Recognition of a bacterial metal-chelating domain protein by a minibinder

The target was a protein from Pseudomonadota annotated as containing a zinc- or iron-chelating domain. The site considered here consists of a β-strand and the loops and helices around it.

Target sequence: MGKKRNKPMERVCDGCTACCDGWVRITIDGQEAWPGHPCPHSTGSGCAIYENRPDDPCRQFWCGWMLPNSPLPDWIKPDEAKVMVLFAKLTWQSLPVDVALPVGKRIPPRALNWLKAFAEREMRPLIWAECIEENGELQKEQLLYAWGPPAFQQAVQQWQAEGRKLW

Starting 69-residue minibinder: EEVEVTIYDEKNRVIERFVRKSLPEFLDELEKEVGGWYQEVLVRKDGVLEYEVVRDGKPVRIVVRLLSN

On the target, the strand runs from Leu143 to Gly148 and leads through Pro149 into a helix bearing Pro150, Gln153, Val156, Gln157 and Gln160. Another helix contributes Lys116, Ala119 and Glu120. All structures and binding effects described here were predicted by computation, and none was measured. Each round was compared with the baseline, the best design up to that point. The first baseline was the starting design, which could not be placed reliably on the target.

Round 1 made the replacement Leu42Lys in the binder's third strand, and computed binding went down. A hydrophobic side chain had become a charged one, but neither version had a dependable binding mode, so contacts could not explain the drop.

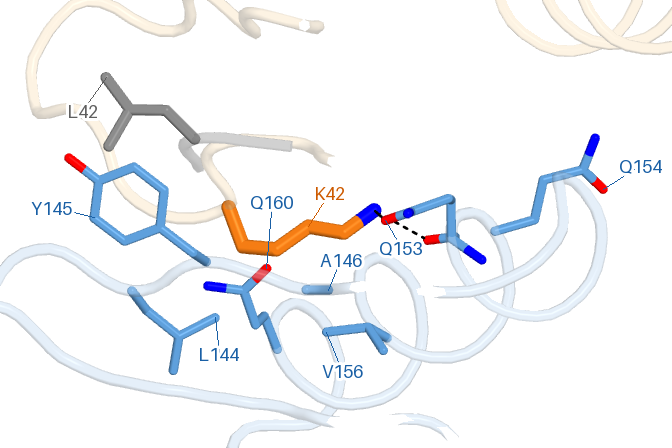
Leu42Lys near target Leu144, Ala146 and Gln153, with the old binder overlaid on the new pose, the old side chain gray, the new one orange and target residues blue. These views use one predicted model apiece and draw its polar contacts as dashes; some don't hold up in repeat predictions, and the text doesn't count them.

In round 2, Arg44His was tried on the same strand, and the modelled interface deteriorated. With the shorter, mostly neutral histidine, the binder's position remained uncertain and the cause unclear. The starting design was kept.

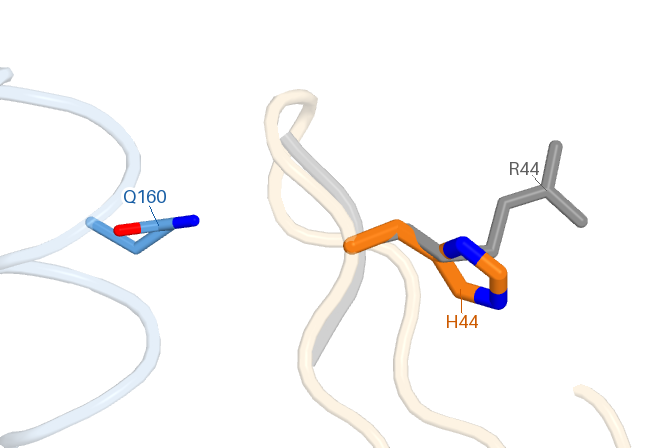
Arg44His beside target Gln160.

Round 3 combined Leu23Val in the binder's helix with Gln39Gly and Val41Leu in its third strand. Computed binding went up, and all three entered the baseline. A defined complex now appeared, with Leu41 against target Leu143 and Tyr145 and Gly39 grazing Ala146, Trp147 and Gln153. Val23 made no lasting contact. Losing the side chain at 39 may have let the two backbones approach, although the replacements were not tested separately.

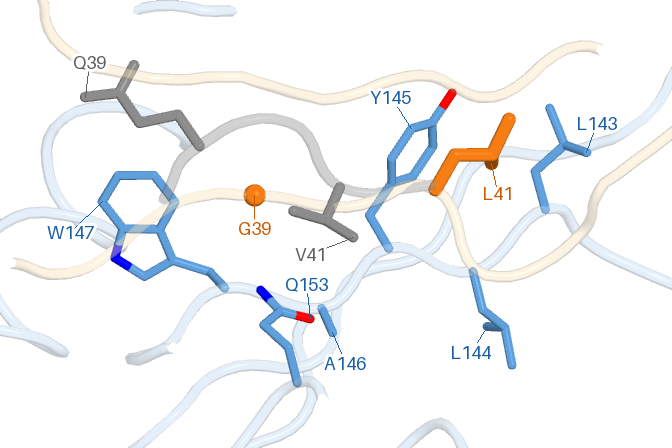
Val41Leu and Gln39Gly along target Leu143 to Trp147 and Gln153.

With Leu41Phe, Leu42Glu and Arg44Met in round 4, the modelled interface deteriorated severely. Binder Leu42 had formed a backbone hydrogen bond with target Leu144 and rested against Leu144, Tyr145, Ala146 and Val156, while Arg44 had no regular partner. The variant had no trustworthy placement and was discarded. A carboxylate in those largely nonpolar surroundings, or a bulky ring at 41, could have been responsible.

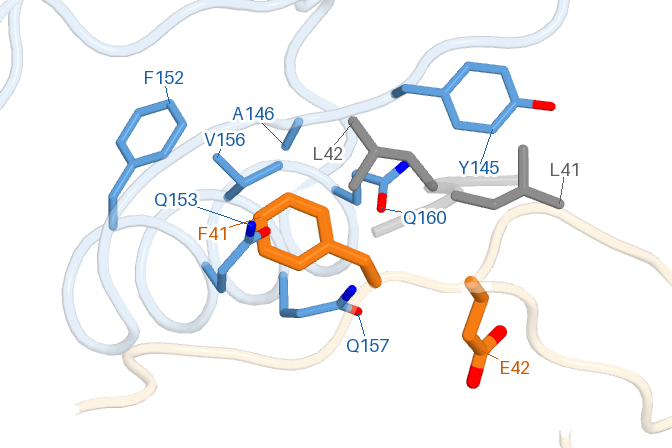
Leu42Glu and Leu41Phe on the baseline's pose, near target Tyr145, Ala146 and Val156.

Round 5 brought back Leu42Lys together with Pro24Ala and Lys45Arg, and the modelled interface improved. Lys42 kept the backbone bond to target Leu144 and much of the leucine's packing, and added hydrogen bonds to Gln153 and Gln160. Lysine can serve both purposes because its amine sits on a long hydrocarbon stem. Binder Val43 gained a backbone bond to Leu144, Arg45 brushed Leu143, and Ala24 stayed clear of the target. All three replacements were kept. The contrast with round 1 suggested that the lysine's effect depended on the surrounding sequence.

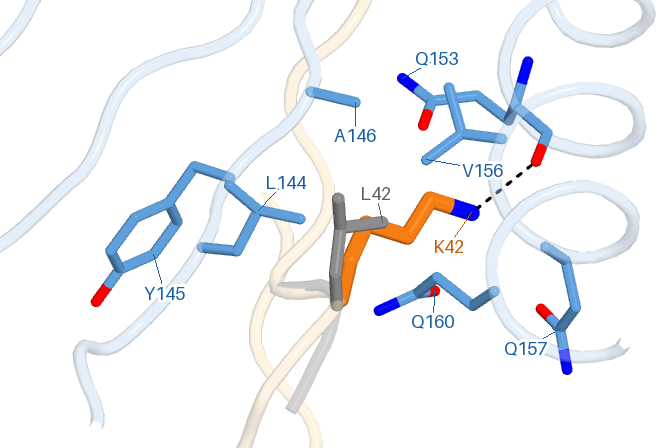
Leu42Lys among target Leu144, Ala146, Gln153, Val156 and Gln160.

Round 6 tested Glu40Gln, Leu41Trp and Val43Thr, and computed binding went down sharply. Binder Glu40 and Val43 had made backbone bonds to target Ala146 and Leu144, with Leu41 lying on Leu143 and Tyr145. No reliable arrangement survived, and the baseline stood. Tryptophan may have been too large, or threonine too polar beside the target's leucines.

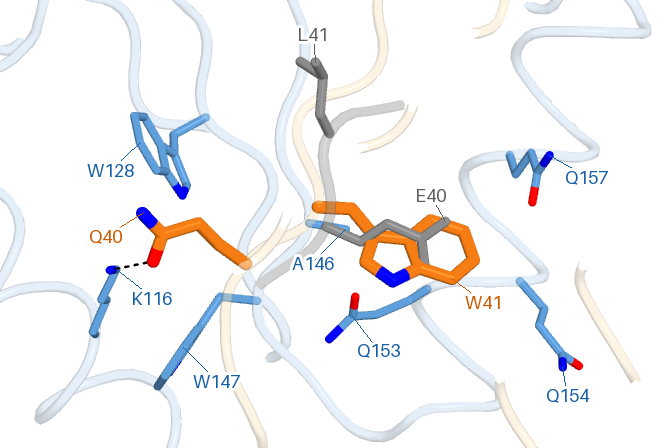
Leu41Trp and Glu40Gln near target Lys116, Trp128, Trp147 and Gln153.

Trp37Ile, Glu40Asn and Leu41Tyr followed in round 7, where the modelled interface deteriorated greatly. Trp37, in a binder loop, had covered a broad target patch including Ala119, Glu120, Met123, Pro125 and Trp147, which isoleucine would struggle to span. The strand also received another aromatic ring at 41 and an asparagine, a poor strand former. The complex became ill defined, and the set was dropped.

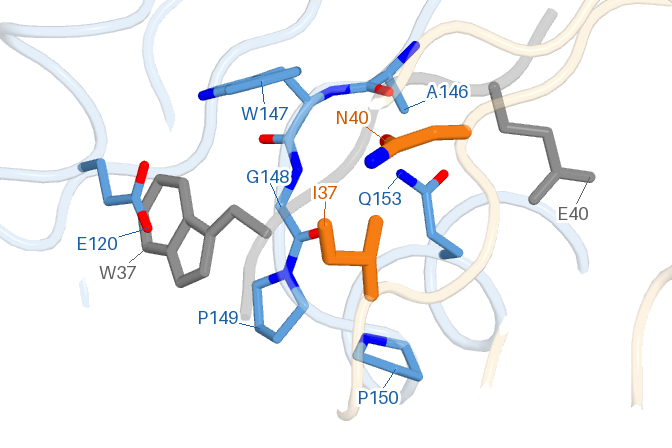
Trp37Ile and Glu40Asn on the baseline's pose, with target Glu120 and Ala146 to Pro150.

Round 8 introduced Leu27Phe, Gly36Asn and Val43Ile. Computed binding went up, giving a new baseline in which the binder had shifted. Leu27 had made no consistent contact, whereas Phe27 lay on target Gln153 and Gln154. Ile43 kept its backbone bond to Leu144 but left Leu143 for Val156, Gln157 and Gln160, and Asn36 only skimmed Pro149. Binder Leu30 and Val34 reached Pro150, and Tyr38 met Glu120 as Trp37 withdrew from it. The gain plausibly came from this wider engagement of the target helix.

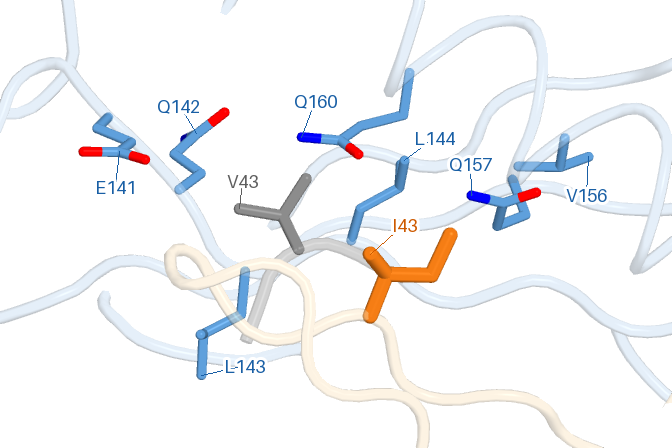
Val43Ile with target Leu143, Leu144, Val156, Gln157 and Gln160.

The single replacement in round 9 was Glu31Thr, in the binder's helix, and the modelled interface improved. Glu31 had pressed on target Pro150, while the smaller threonine just reached Pro150 and Ala151. Binder Phe27 gained Pro150, Arg45 settled on Leu143, and Tyr51 hydrogen-bonded to the Gly148 backbone, though Ile43 lost some packing. Removing a long, charged side chain from a nonpolar spot may have let the helix seat better. Thr31 was retained.

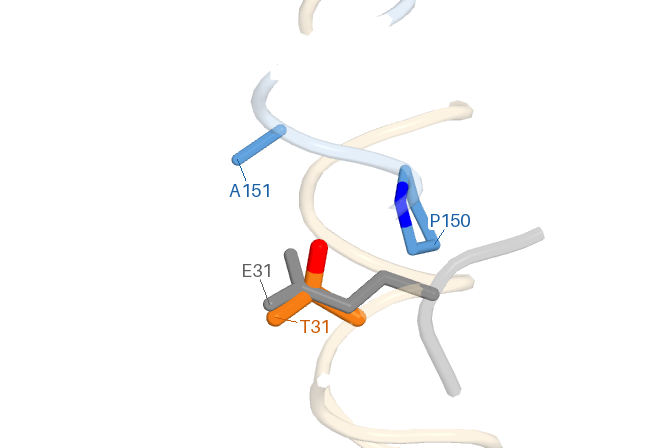
Glu31Thr beside target Pro150 and Ala151.

Under Tyr38Leu, Leu41Glu and Ile43Tyr in round 10, computed binding went down steeply. Binder Tyr38 had lain against target Glu120, Trp147, Gly148 and Pro149. Leu41, by now in a different strand register, had paired with Ala146 and faced Gln153 and Val156, while Ile43 had contacted Leu144 and Gln160. The rejected variant found no convincing position. The lost ring, the partly buried charge or the added bulk could each have contributed.

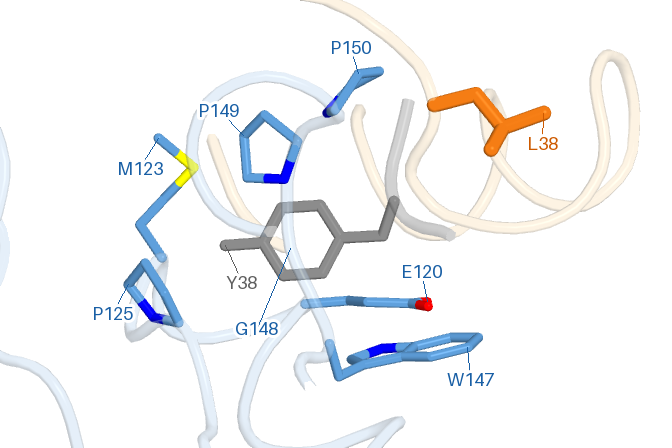
Tyr38Leu with target Glu120, Met123, Trp147 and Pro149.

Round 11 made the replacements Asp28Arg, Glu40Gln and Lys42Tyr, and the modelled interface deteriorated markedly. Binder Glu40 had formed a salt bridge with target Lys116 and leaned on Trp128 and Trp147, while Lys42 had rested on Tyr145. The strand now slipped back to its earlier register, Gln40 pairing with Ala146 and Tyr42 with Leu144. Arg28 lost the aspartate's faint contact with Gln154. Tyr42 made several new contacts, but these apparently did not compensate for the lost salt bridge and altered alignment. The baseline was unchanged.

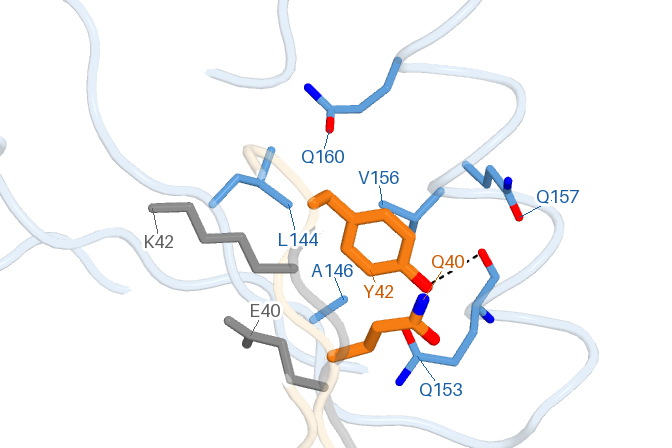
Glu40Gln and Lys42Tyr, with the old binder overlaid on the new pose, near target Leu144, Ala146 and Gln153.

Round 12 tried Tyr38Phe alone, and computed binding was essentially unchanged. Phenylalanine kept the tyrosine's contacts and added target Ala119 and Met123, suggesting that the hydroxyl mattered little. Tyr38 stayed.

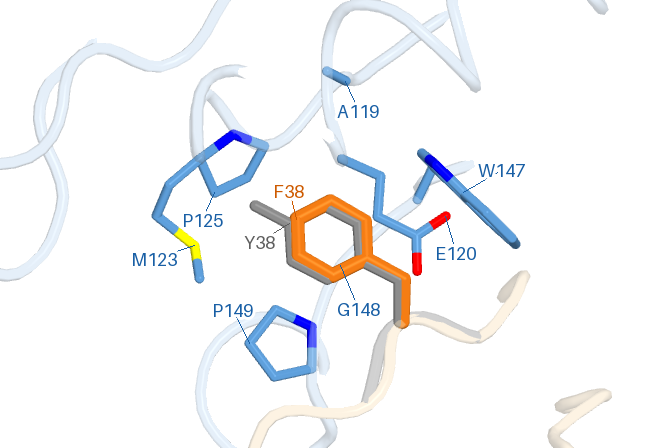
Tyr38Phe against target Ala119, Glu120, Met123 and Trp147.

In round 13, Thr31Asp, Leu41Phe and Lys42Arg were combined, and computed binding went down a long way. The former contacts with target Pro150, Ala146, Val156 and Tyr145 gave way to an uncertain placement, and nothing was carried forward. Aspartate returned a negative charge to the neighborhood of Pro150, and phenylalanine may have crowded the target helix, but neither was isolated.

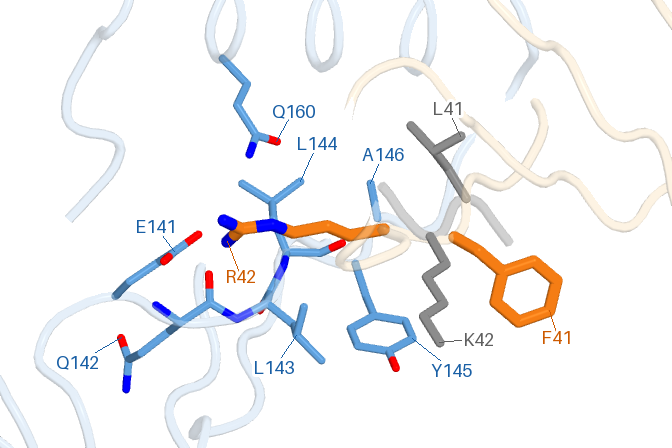
Leu41Phe and Lys42Arg on the baseline's pose, along target Glu141 to Ala146.

Round 14 consisted of Leu30Gly, with which the modelled interface deteriorated heavily. Leucine had packed against target Pro150, which glycine scarcely reached, and binder Tyr51 lost its bond to Gly148. Glycine also destabilizes helices, so the cost may have reflected both lost contact and a weaker fold. Leu30 remained.

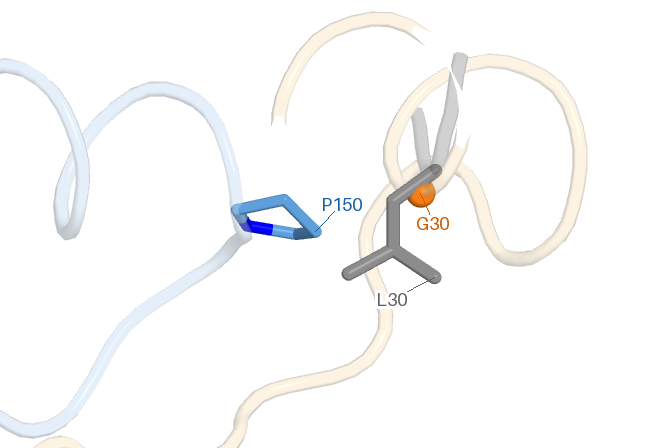
Leu30Gly beside target Pro150.

With Phe18Tyr, Trp37Ser and Tyr51Ile in round 15, computed binding went up, and the three joined the baseline. Position 18 stayed outside the interface. Trp37 had been peripheral since round 8, and serine made the same light contacts with target Gly148 to Pro150. Ile51, in the fourth strand, gave up the tyrosine's hydrogen bond and packing, and merely grazed Gln153. Meanwhile binder Tyr38, Leu41 and Ile43 gained packing on Ala119, Ala146 and Val156, respectively. Smaller neighbors may have let these residues settle, though the contacts did not establish this.

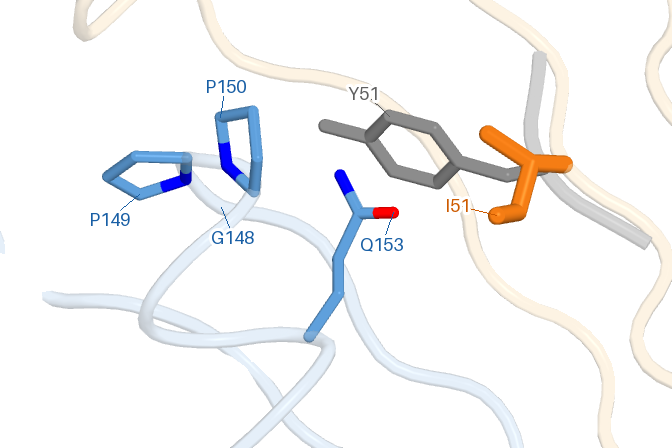
Tyr51Ile near target Gly148, Pro150 and Gln153.

Round 16 tested Phe27Thr, Leu41Ala and Leu49Ala, and the modelled interface held roughly level. Thr27 kept target Pro150 but exchanged Gln153 and Gln154 for Ala151. Ala41 preserved the backbone bond to Ala146, and Ala49 still reached Gln157. New contacts from binder Val23 and Phe26 to Gln154 may have offset the lost bulk. The replacements were not adopted.

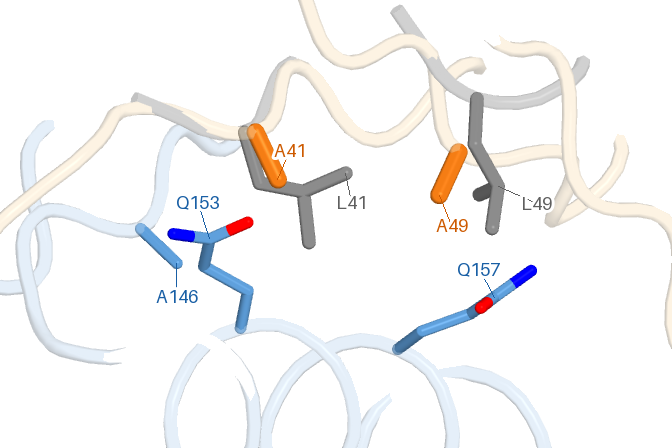
Leu41Ala and Leu49Ala with target Ala146, Gln153 and Gln157.

The best design was therefore that of round 15, with a confidently modelled interface and computed binding far above that of the start.

Final sequence: EEVEVTIYDEKNRVIERYVRKSVAEFFDELTKEVGNSYGELKIRRDGVLEIEVVRDGKPVRIVVRLLSN

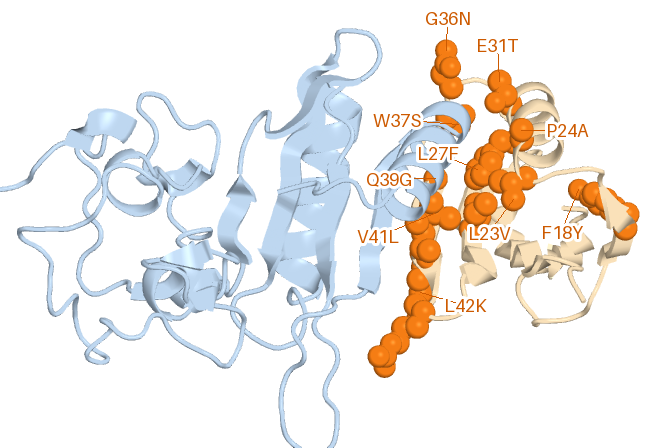
The final complex, with the target pale blue, the binder pale orange and side chains that differ from the start as orange spheres.

The predictions favored a binder that pairs backbone to backbone with the target strand, through Gly39, Leu41 and Ile43 opposite Gly148, Ala146 and Leu144. Position 41 accommodated leucine or alanine, whereas every variant with an aromatic residue or glutamate there fared far worse, always alongside other replacements. Aliphatic Ile43 suited target Val156 and the adjoining glutamines, with binder Leu49 also resting on Gln157. Lys42 lay on target Tyr145, and complementary charges flanked the pairing, with binder Glu40 meeting Lys116, and binder Arg45 meeting Glu134 and Glu141.

Beyond the strand, the models favored an aromatic ring at binder position 38 beside target Trp147, and nonpolar cover for Pro150 from Leu30, helped by Val34 and the more replaceable Phe27. They argued against glycine at 30, an acidic side chain at 31 and, less directly, removing the negative charge at 40.